The target was a bacterial DUF503 domain-containing protein: MIVGIMTVELYISGATTLKEKRRVLKSIIDRIRSKYNVSISEVDNQDLWQRATLGVAAVSNETSHVSRMLDTVIRTIENNGEADLVDYSIEIL

The starting binder was a nanobody: QVQLVESGGALVQPGGSLRLSCAASGFTIDGLLTRWYRQAPGKEREWVAGMGISGGKKSYEDSVKGRFTISRDDARNTVYLQMNSLKPEDTAVYYCNVRDLYSYWGQGTQVTVSS

Modelled complex:
Amino acid sequence: MIVGIMTVELYISGATTLKEKRRVLKSIIDRIRSKYNVSISEVDNQDLWQRATLGVAAVSNETSHVSRMLDTVIRTIENNGEADLVDYSIEIL
Amino acid sequence: QVQLVESGGALVQPGGSLRLSCAASGFTIDGLLTRWYRQAPGKEREWVAGMGISGGKKSYEDSVKGRFTISRDDARNTVYLQMNSLKPEDTAVYYCNVRDLYSYWGQGTQVTVSS
């Protein structure tokens, strides 16, 4: 069993309220959940208006499948256009 | 040996311009997440600008948007930050960062905006 985790740090340009941030995050999270077999949620910085930290987890029997899935997820998040990608990191457990 | 080296920091007057460079050696920056951070005295390091992993999408912190431009020259393996309309609050040490499997940092270049 191979488990991959990814931490994603986002900047939400122009957001001035938590409600605006939550709307952007819901759009991103719902899109990822609808397309990919991963777990995703906001895991830190819940009280910040322009910063968000998402956690993503994937499981497979092959390292290459986990890595490819997480790479695809991060590229989808970046191309969404509603938030800017500040950083990400991937760890295979 | 993997290395990032920033250059171009200087003392400038308010309203002035500078171009920072970050030369990478020991690895290729094409297709990697590349960013500029800054740290003013007594403050935490803050993200300023980034170039994405797909197609080189550019992103900026709101306070620099419209004044700063990040760019990359893949042939020279170098990232740039063009800084225009500089203000005293832009005074900081500027750091280049590249995300691969690991996170790589340069040693920083000092920018001072003062009369």

Numbering runs sequentially along each chain, not by an antibody scheme. All structures and binding outcomes here were computed, and none was measured.

The site spanned a target helix carrying Ile74, Arg75 and Glu78, a strand from Asp84 to Ser89, and a patch around Tyr11 and Ser13. The binder's CDR2 loop met the helix through Ile53 and Ser54. Its CDR1 residues Leu33 and Arg35 lay against the strand, as did Arg99 of CDR3, while framework residues Trp47, Glu61, Asp62 and Lys65 covered the patch. Each design was compared with its parent sequence, the best one up to that point.

## Design 1: positions 33 and 54

With glycine in place of Leu33 and histidine in place of Ser54, predicted binding was far weaker. The model could not place this binder reliably. Leu33 had rested against target Leu85, Asp87 and Tyr88, and Ser54 had hydrogen-bonded to target Arg75 and Glu78. Stripping away the leucine side chain plausibly left a hollow, though histidine may also have contributed.

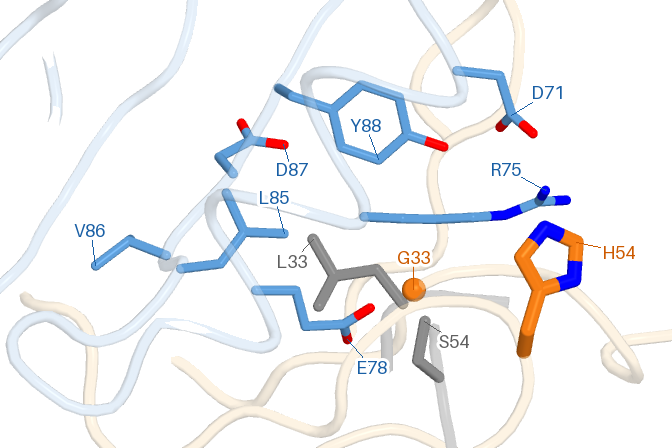
Histidine at 54 and glycine at 33 are shown near target Glu78 and Tyr88, with old side chains gray, new ones orange and target residues blue. In every panel, a dashed line is a polar contact in that particular model; only those that persist from model to model count as bonds in the text.

## Design 2: positions 52, 54, 55 and 58

CDR2 received asparagine in place of both Gly52 and Gly55, tyrosine in place of Ser54, and glutamine in place of Lys58. This was expected to be a stronger binder, and it became the parent sequence.

Tyr54 traded serine's side-chain hydrogen bonds for packing against target Ile74, Arg75 and Glu78. Asn52 settled against that glutamate, Asn55 hydrogen-bonded with it, and Gln58 made no lasting contact. Fuller coverage of the helix probably outweighed the losses, which included binder Lys57's bond to the Glu78 backbone, but no swap was isolated.

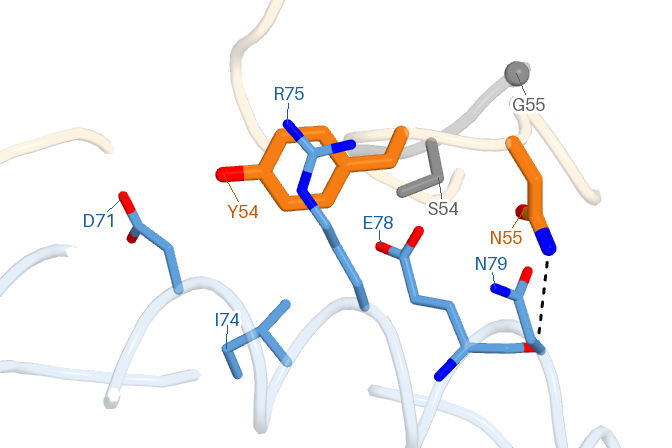
Tyrosine at 54 and asparagine at 55 appear with target Ile74, Arg75 and Glu78.

## Design 3: positions 55 and 100

Phenylalanine in place of Asn55 and tyrosine in place of Asp100 made the nanobody less likely to bind, by the model. Phe55 leaned on target Arg75, Glu78 and Asn79, but the asparagine's hydrogen bonds disappeared and neighbouring Tyr54 lost its packing with target Ile74 and Glu78. In CDR3, Tyr100 found no stable partner. The added ring at 55 may have disturbed a better arrangement.

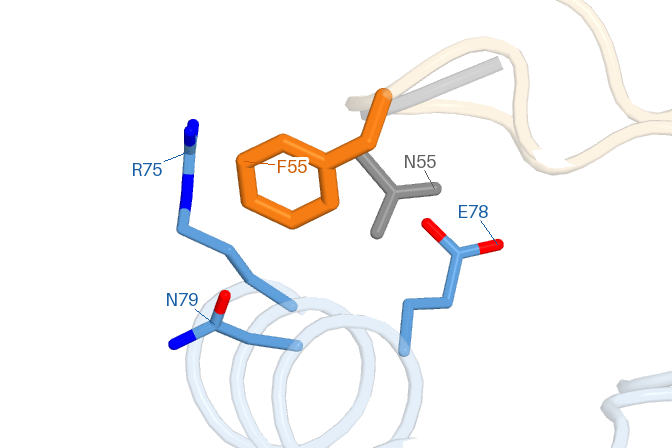
Phenylalanine at 55 is drawn beside target Arg75, Glu78 and Asn79.

## Design 4: positions 33, 52, 54 and 99

This design put phenylalanine in place of both Leu33 and Tyr54, leucine in place of Asn52, and tryptophan in place of Arg99. Predicted binding fell sharply, and no dependable complex emerged. Arg99 had formed a salt bridge with target Asp87 and a hydrogen bond to the Tyr88 backbone. Tryptophan could not supply that charge, one of several possible causes.

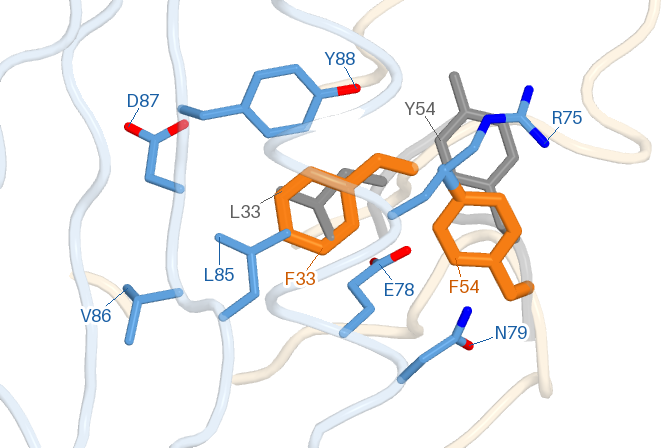
Phenylalanines at 54 and 33 are shown with target Arg75, Glu78, Leu85 and Tyr88.

## Design 5: positions 33 and 53

Serine in place of Leu33, with leucine in place of Ile53, was expected to give a much weaker binder. Its position on the target was uncertain. Both original side chains had touched target Tyr88, so a small polar residue and a differently branched one may have spoiled the hydrophobic fit around that ring.

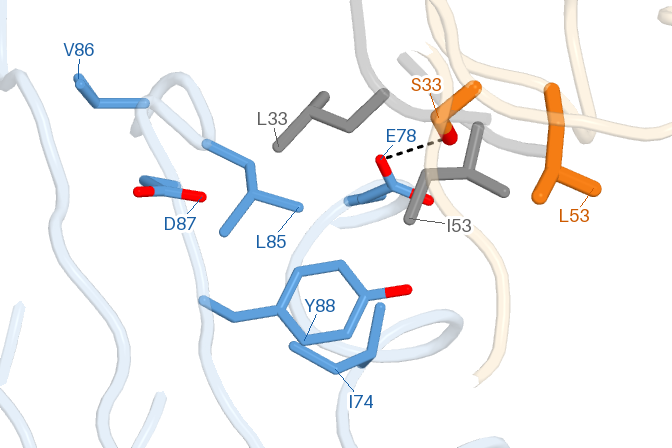
Serine at 33 and leucine at 53 appear near target Leu85 and Tyr88.

## Design 6: positions 53 and 54

Glutamate went in place of Ile53 and tryptophan in place of Tyr54, and modelled binding was far weaker. Glu53 gave up the contact with target Tyr88 and brought a negative charge close to target Glu78, a likely repulsion. Trp54 still lay against target Arg75 and Glu78, but not Ile74, and binder Asn55 lost its hydrogen bonds.

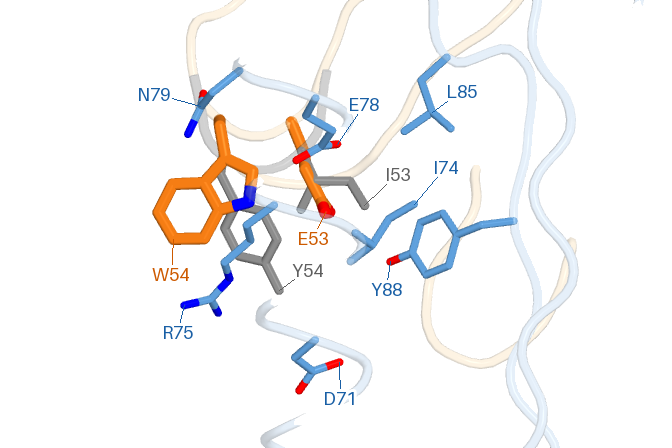
Tryptophan at 54 and glutamate at 53 are drawn with target Arg75, Glu78 and Tyr88.

## Design 7: positions 33, 35, 57 and 99

Valine in place of Leu33 came with histidine in place of Arg35, Lys57 and Arg99. By the model, the result was far less likely to bind, and it had no settled orientation. Both arginines had paired with target Asp87. Histidine, shorter and mostly uncharged at neutral pH, probably could not maintain those salt bridges.

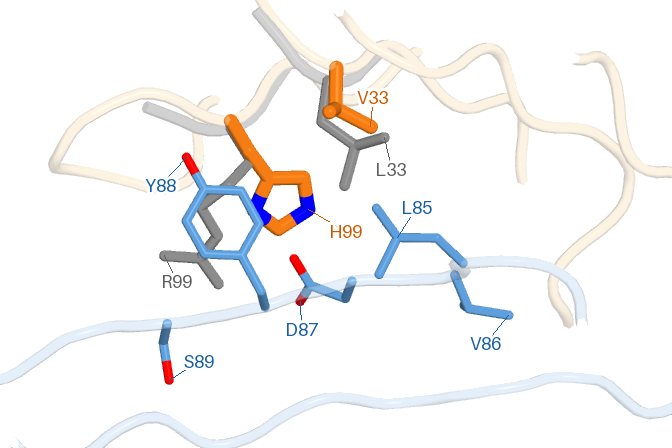
Histidine at 99 and valine at 33 are overlaid on the parent's pose near target Asp87 and Tyr88.

## Design 8: positions 32 and 59

With lysine in place of Leu32 and asparagine in place of Ser59, predicted binding was stronger, and both swaps were carried forward. Position 32, in CDR1, made no persistent contact before or after, and Asn59 sat against target Asp84 as serine had. The visible gain was indirect: binder Lys57 now formed a salt bridge with Asp84. That may explain the improvement, although either swap could have been responsible.

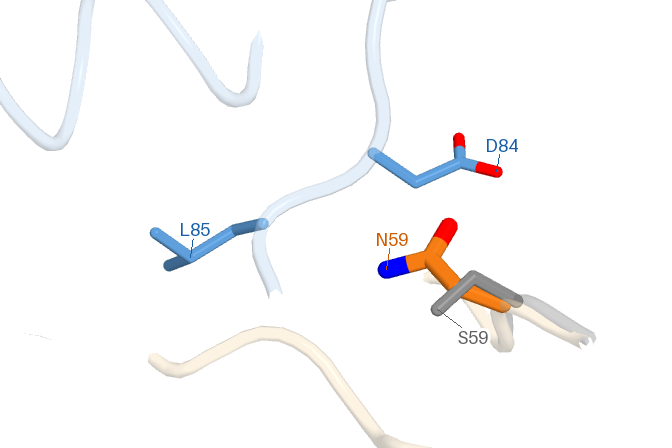
Asparagine at 59 is shown beside target Asp84 and Leu85.

## Design 9: positions 53 and 54

Glutamate in place of Ile53 and arginine in place of Tyr54 left predicted binding much weaker. The modelled complex was too uncertain to read. Glutamate may again have been repelled by target Glu78, while the arginine could have sat unfavorably close to target Arg75.

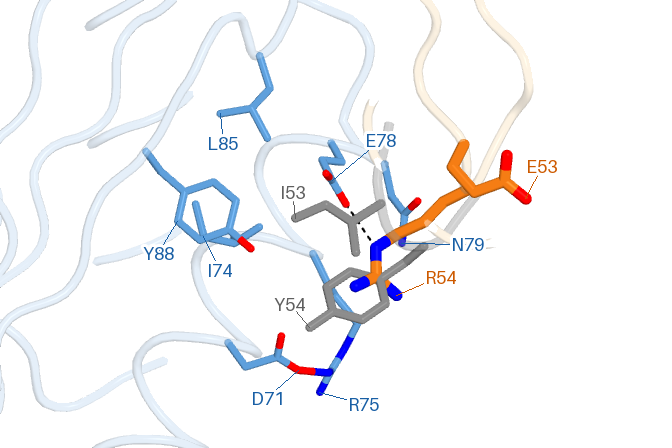
Arginine at 54 and glutamate at 53 appear with target Arg75 and Glu78.

## Design 10: positions 54 and 99

A design with glycine in place of Tyr54 and tryptophan in place of Arg99 was expected to be a far weaker binder. No trustworthy placement was found. The swaps removed both the ring that lay on the target helix and a charge that paired with target Asp87, and either loss might have sufficed.

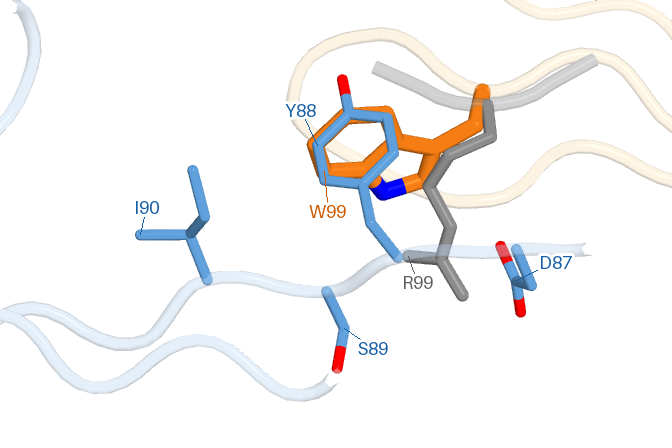
Tryptophan at 99 is superimposed on the parent's pose beside target Asp87, Tyr88 and Ser89.

## Design 11: positions 33 and 99

Valine in place of Leu33 and alanine in place of Arg99 made binding far less likely, by the model. Although CDR2 was untouched, the binder no longer docked convincingly. This suggested that the helix contacts could not compensate for shortening both side chains facing target Asp87 and Tyr88.

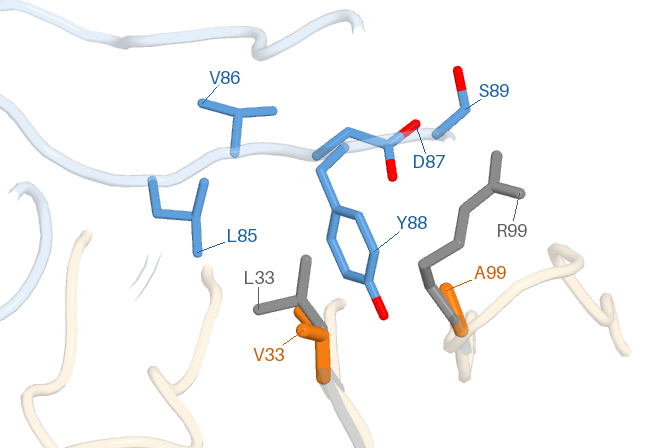
Valine at 33 and alanine at 99 are laid onto the parent's pose near target Leu85, Asp87 and Tyr88.

## Design 12: positions 35 and 103

Lysine in place of Arg35 and alanine in place of Ser103 strengthened predicted binding, giving a new parent sequence. Lys35 kept the arginine's hydrogen bond to the target Val86 backbone, along with its packing and salt bridge at Asp87. Position 103, in CDR3, had no regular contact in either form. The contacts did not explain the gain.

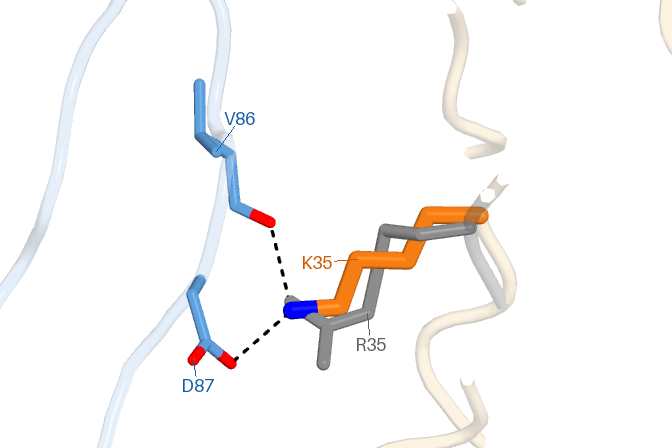
Lysine at 35 is drawn with target Val86 and Asp87.

## Design 13: positions 53 and 54

With threonine in place of Ile53 and arginine in place of Tyr54, the nanobody was expected to bind much more weakly. In the parent sequence, Tyr54 by now also reached target Asp71 and hydrogen-bonded to it. Arg54 exchanged that broad footprint for a salt bridge with target Glu78, at the price of approaching positively charged Arg75. Thr53 did not hold on to the target. The new ion pair apparently could not repay these costs.

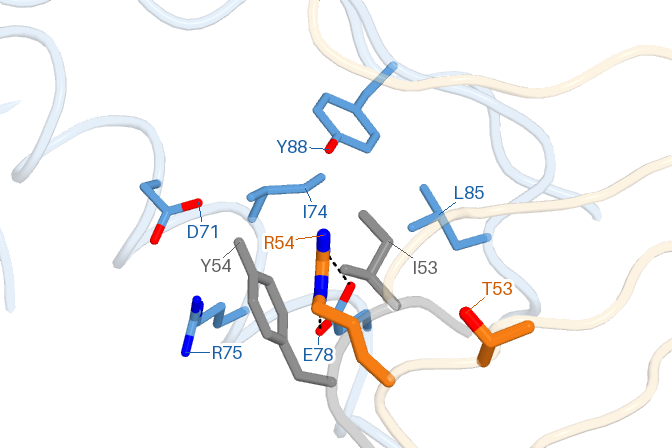
Arginine at 54 and threonine at 53 are shown with target Asp71, Arg75 and Glu78.

## Design 14: positions 35, 52, 54 and 59

The swaps were arginine in place of Lys35, glycine in place of Asn52, threonine in place of Tyr54, and serine in place of Asn59. Predicted binding dropped steeply. Positions 35 and 59 kept their contacts, but Gly52 only grazed target Glu78, and binder Asn55 lost its hydrogen bonds to it. Thr54 bonded to that glutamate without covering the helix as tyrosine had, so a looser CDR2 fit seemed the likeliest cause.

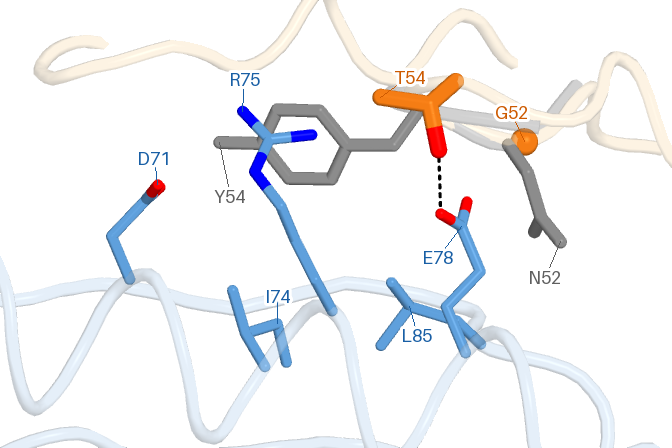
Threonine at 54 and glycine at 52 appear near target Ile74, Arg75 and Glu78.

## Design 15: positions 99 and 100

Phenylalanine in place of Arg99 and alanine in place of Asp100 gave far weaker modelled binding, with no reliable geometry. Asp100 had only brushed target Tyr88, whereas Arg99 had engaged both that residue and Asp87. The arginine was therefore the more probable loss, though Asp100 might have helped shape CDR3.

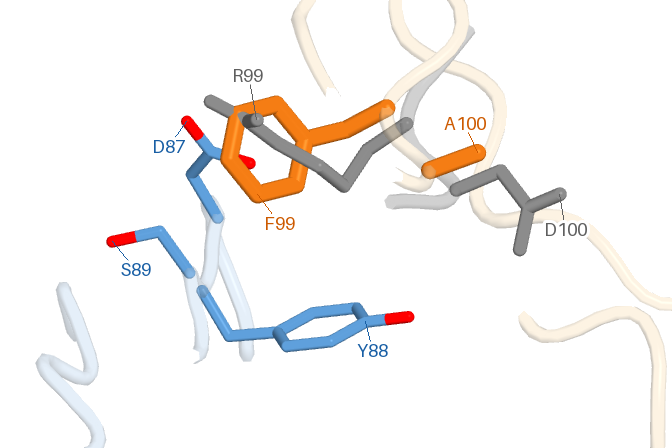
Phenylalanine at 99 and alanine at 100 are overlaid on the parent's pose beside target Asp87 and Tyr88.

## Design 16: positions 35 and 52

Arginine in place of Lys35 and glycine in place of Asn52 made the design far less likely to bind, by the model. These swaps from design 14 thus did great harm even with Tyr54 retained. Arg35 reproduced the lysine's contacts, but neither Gly52 nor Tyr54 now sat snugly against target Glu78. Asn52 may have helped seat the tyrosine, although its effect was not separated from that of position 35.

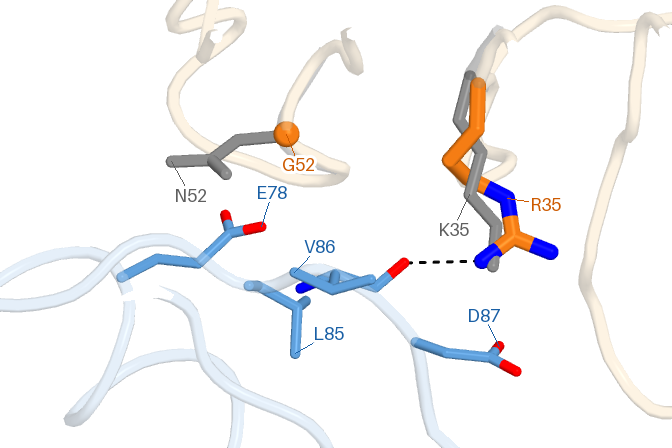
Arginine at 35 and glycine at 52 are drawn with target Glu78, Val86 and Asp87.

## Design 17: positions 33, 53, 54 and 99

This design carried proline in place of Leu33, methionine in place of Ile53, glutamine in place of Tyr54, and serine in place of Arg99. It was expected to be a much weaker binder, and the model settled on no clear complex. Side chains facing both the target helix and the strand had changed together, so the cause could not be narrowed down.

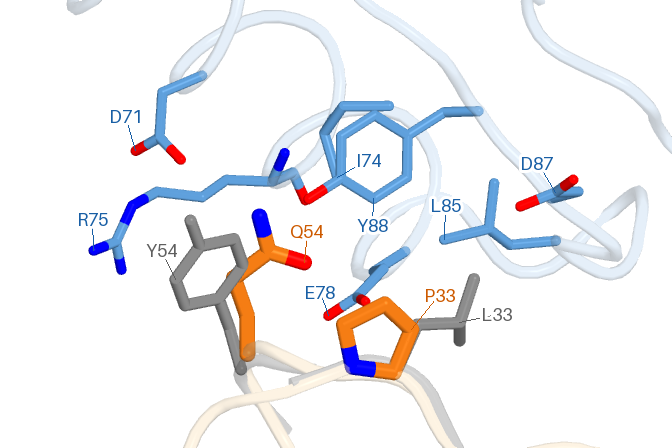
Glutamine at 54 and proline at 33 are superimposed on the parent's pose near target Arg75, Glu78 and Tyr88.

## What the predictions favored

The best sequence was design 12, with far stronger predicted binding than the start and a confidently modelled interface: QVQLVESGGALVQPGGSLRLSCAASGFTIDGKLTKWYRQAPGKEREWVAGMNIYNGKQNYEDSVKGRFTISRDDARNTVYLQMNSLKPEDTAVYYCNVRDLYAYWGQGTQVTVSS

It carried Asn52, Tyr54, Asn55 and Gln58 from design 2, Lys32 and Asn59 from design 8, and its own Lys35 and Ala103.

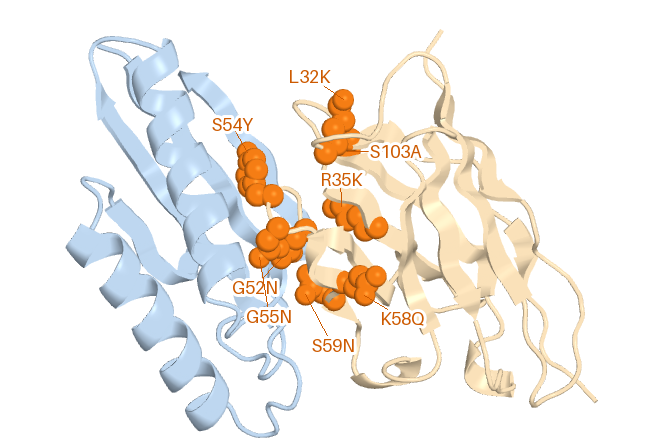
The whole complex is shown with the target pale blue, the binder pale orange and side chains that differ from the start as orange spheres.

Along the target strand, the predictions favored long, positively charged binder side chains: Lys35 and Arg99 at target Asp87, where they also hydrogen-bonded to the nearby backbone, and Lys57 at target Asp84. Aliphatic Leu33 and Ile53 suited the surface around target Tyr88. On the helix, the preferred combination was tyrosine at 54, offering a broad ring and a hydroxyl, with asparagines at 52 and 55 around target Glu78. The framework contacts near target Tyr11 persisted, but those binder residues were never varied.

The predictions argued against an acid at 53 beside target Glu78, arginine at 54 beside target Arg75, and any of the tested designs that replaced Leu33, Ile53 or Arg99. Because swaps always came in groups, these preferences were inferred from combinations. Together they pointed to a binder that kept its charged and hydrophobic hold on the strand while meeting the helix with uncharged side chains able to pack and hydrogen-bond.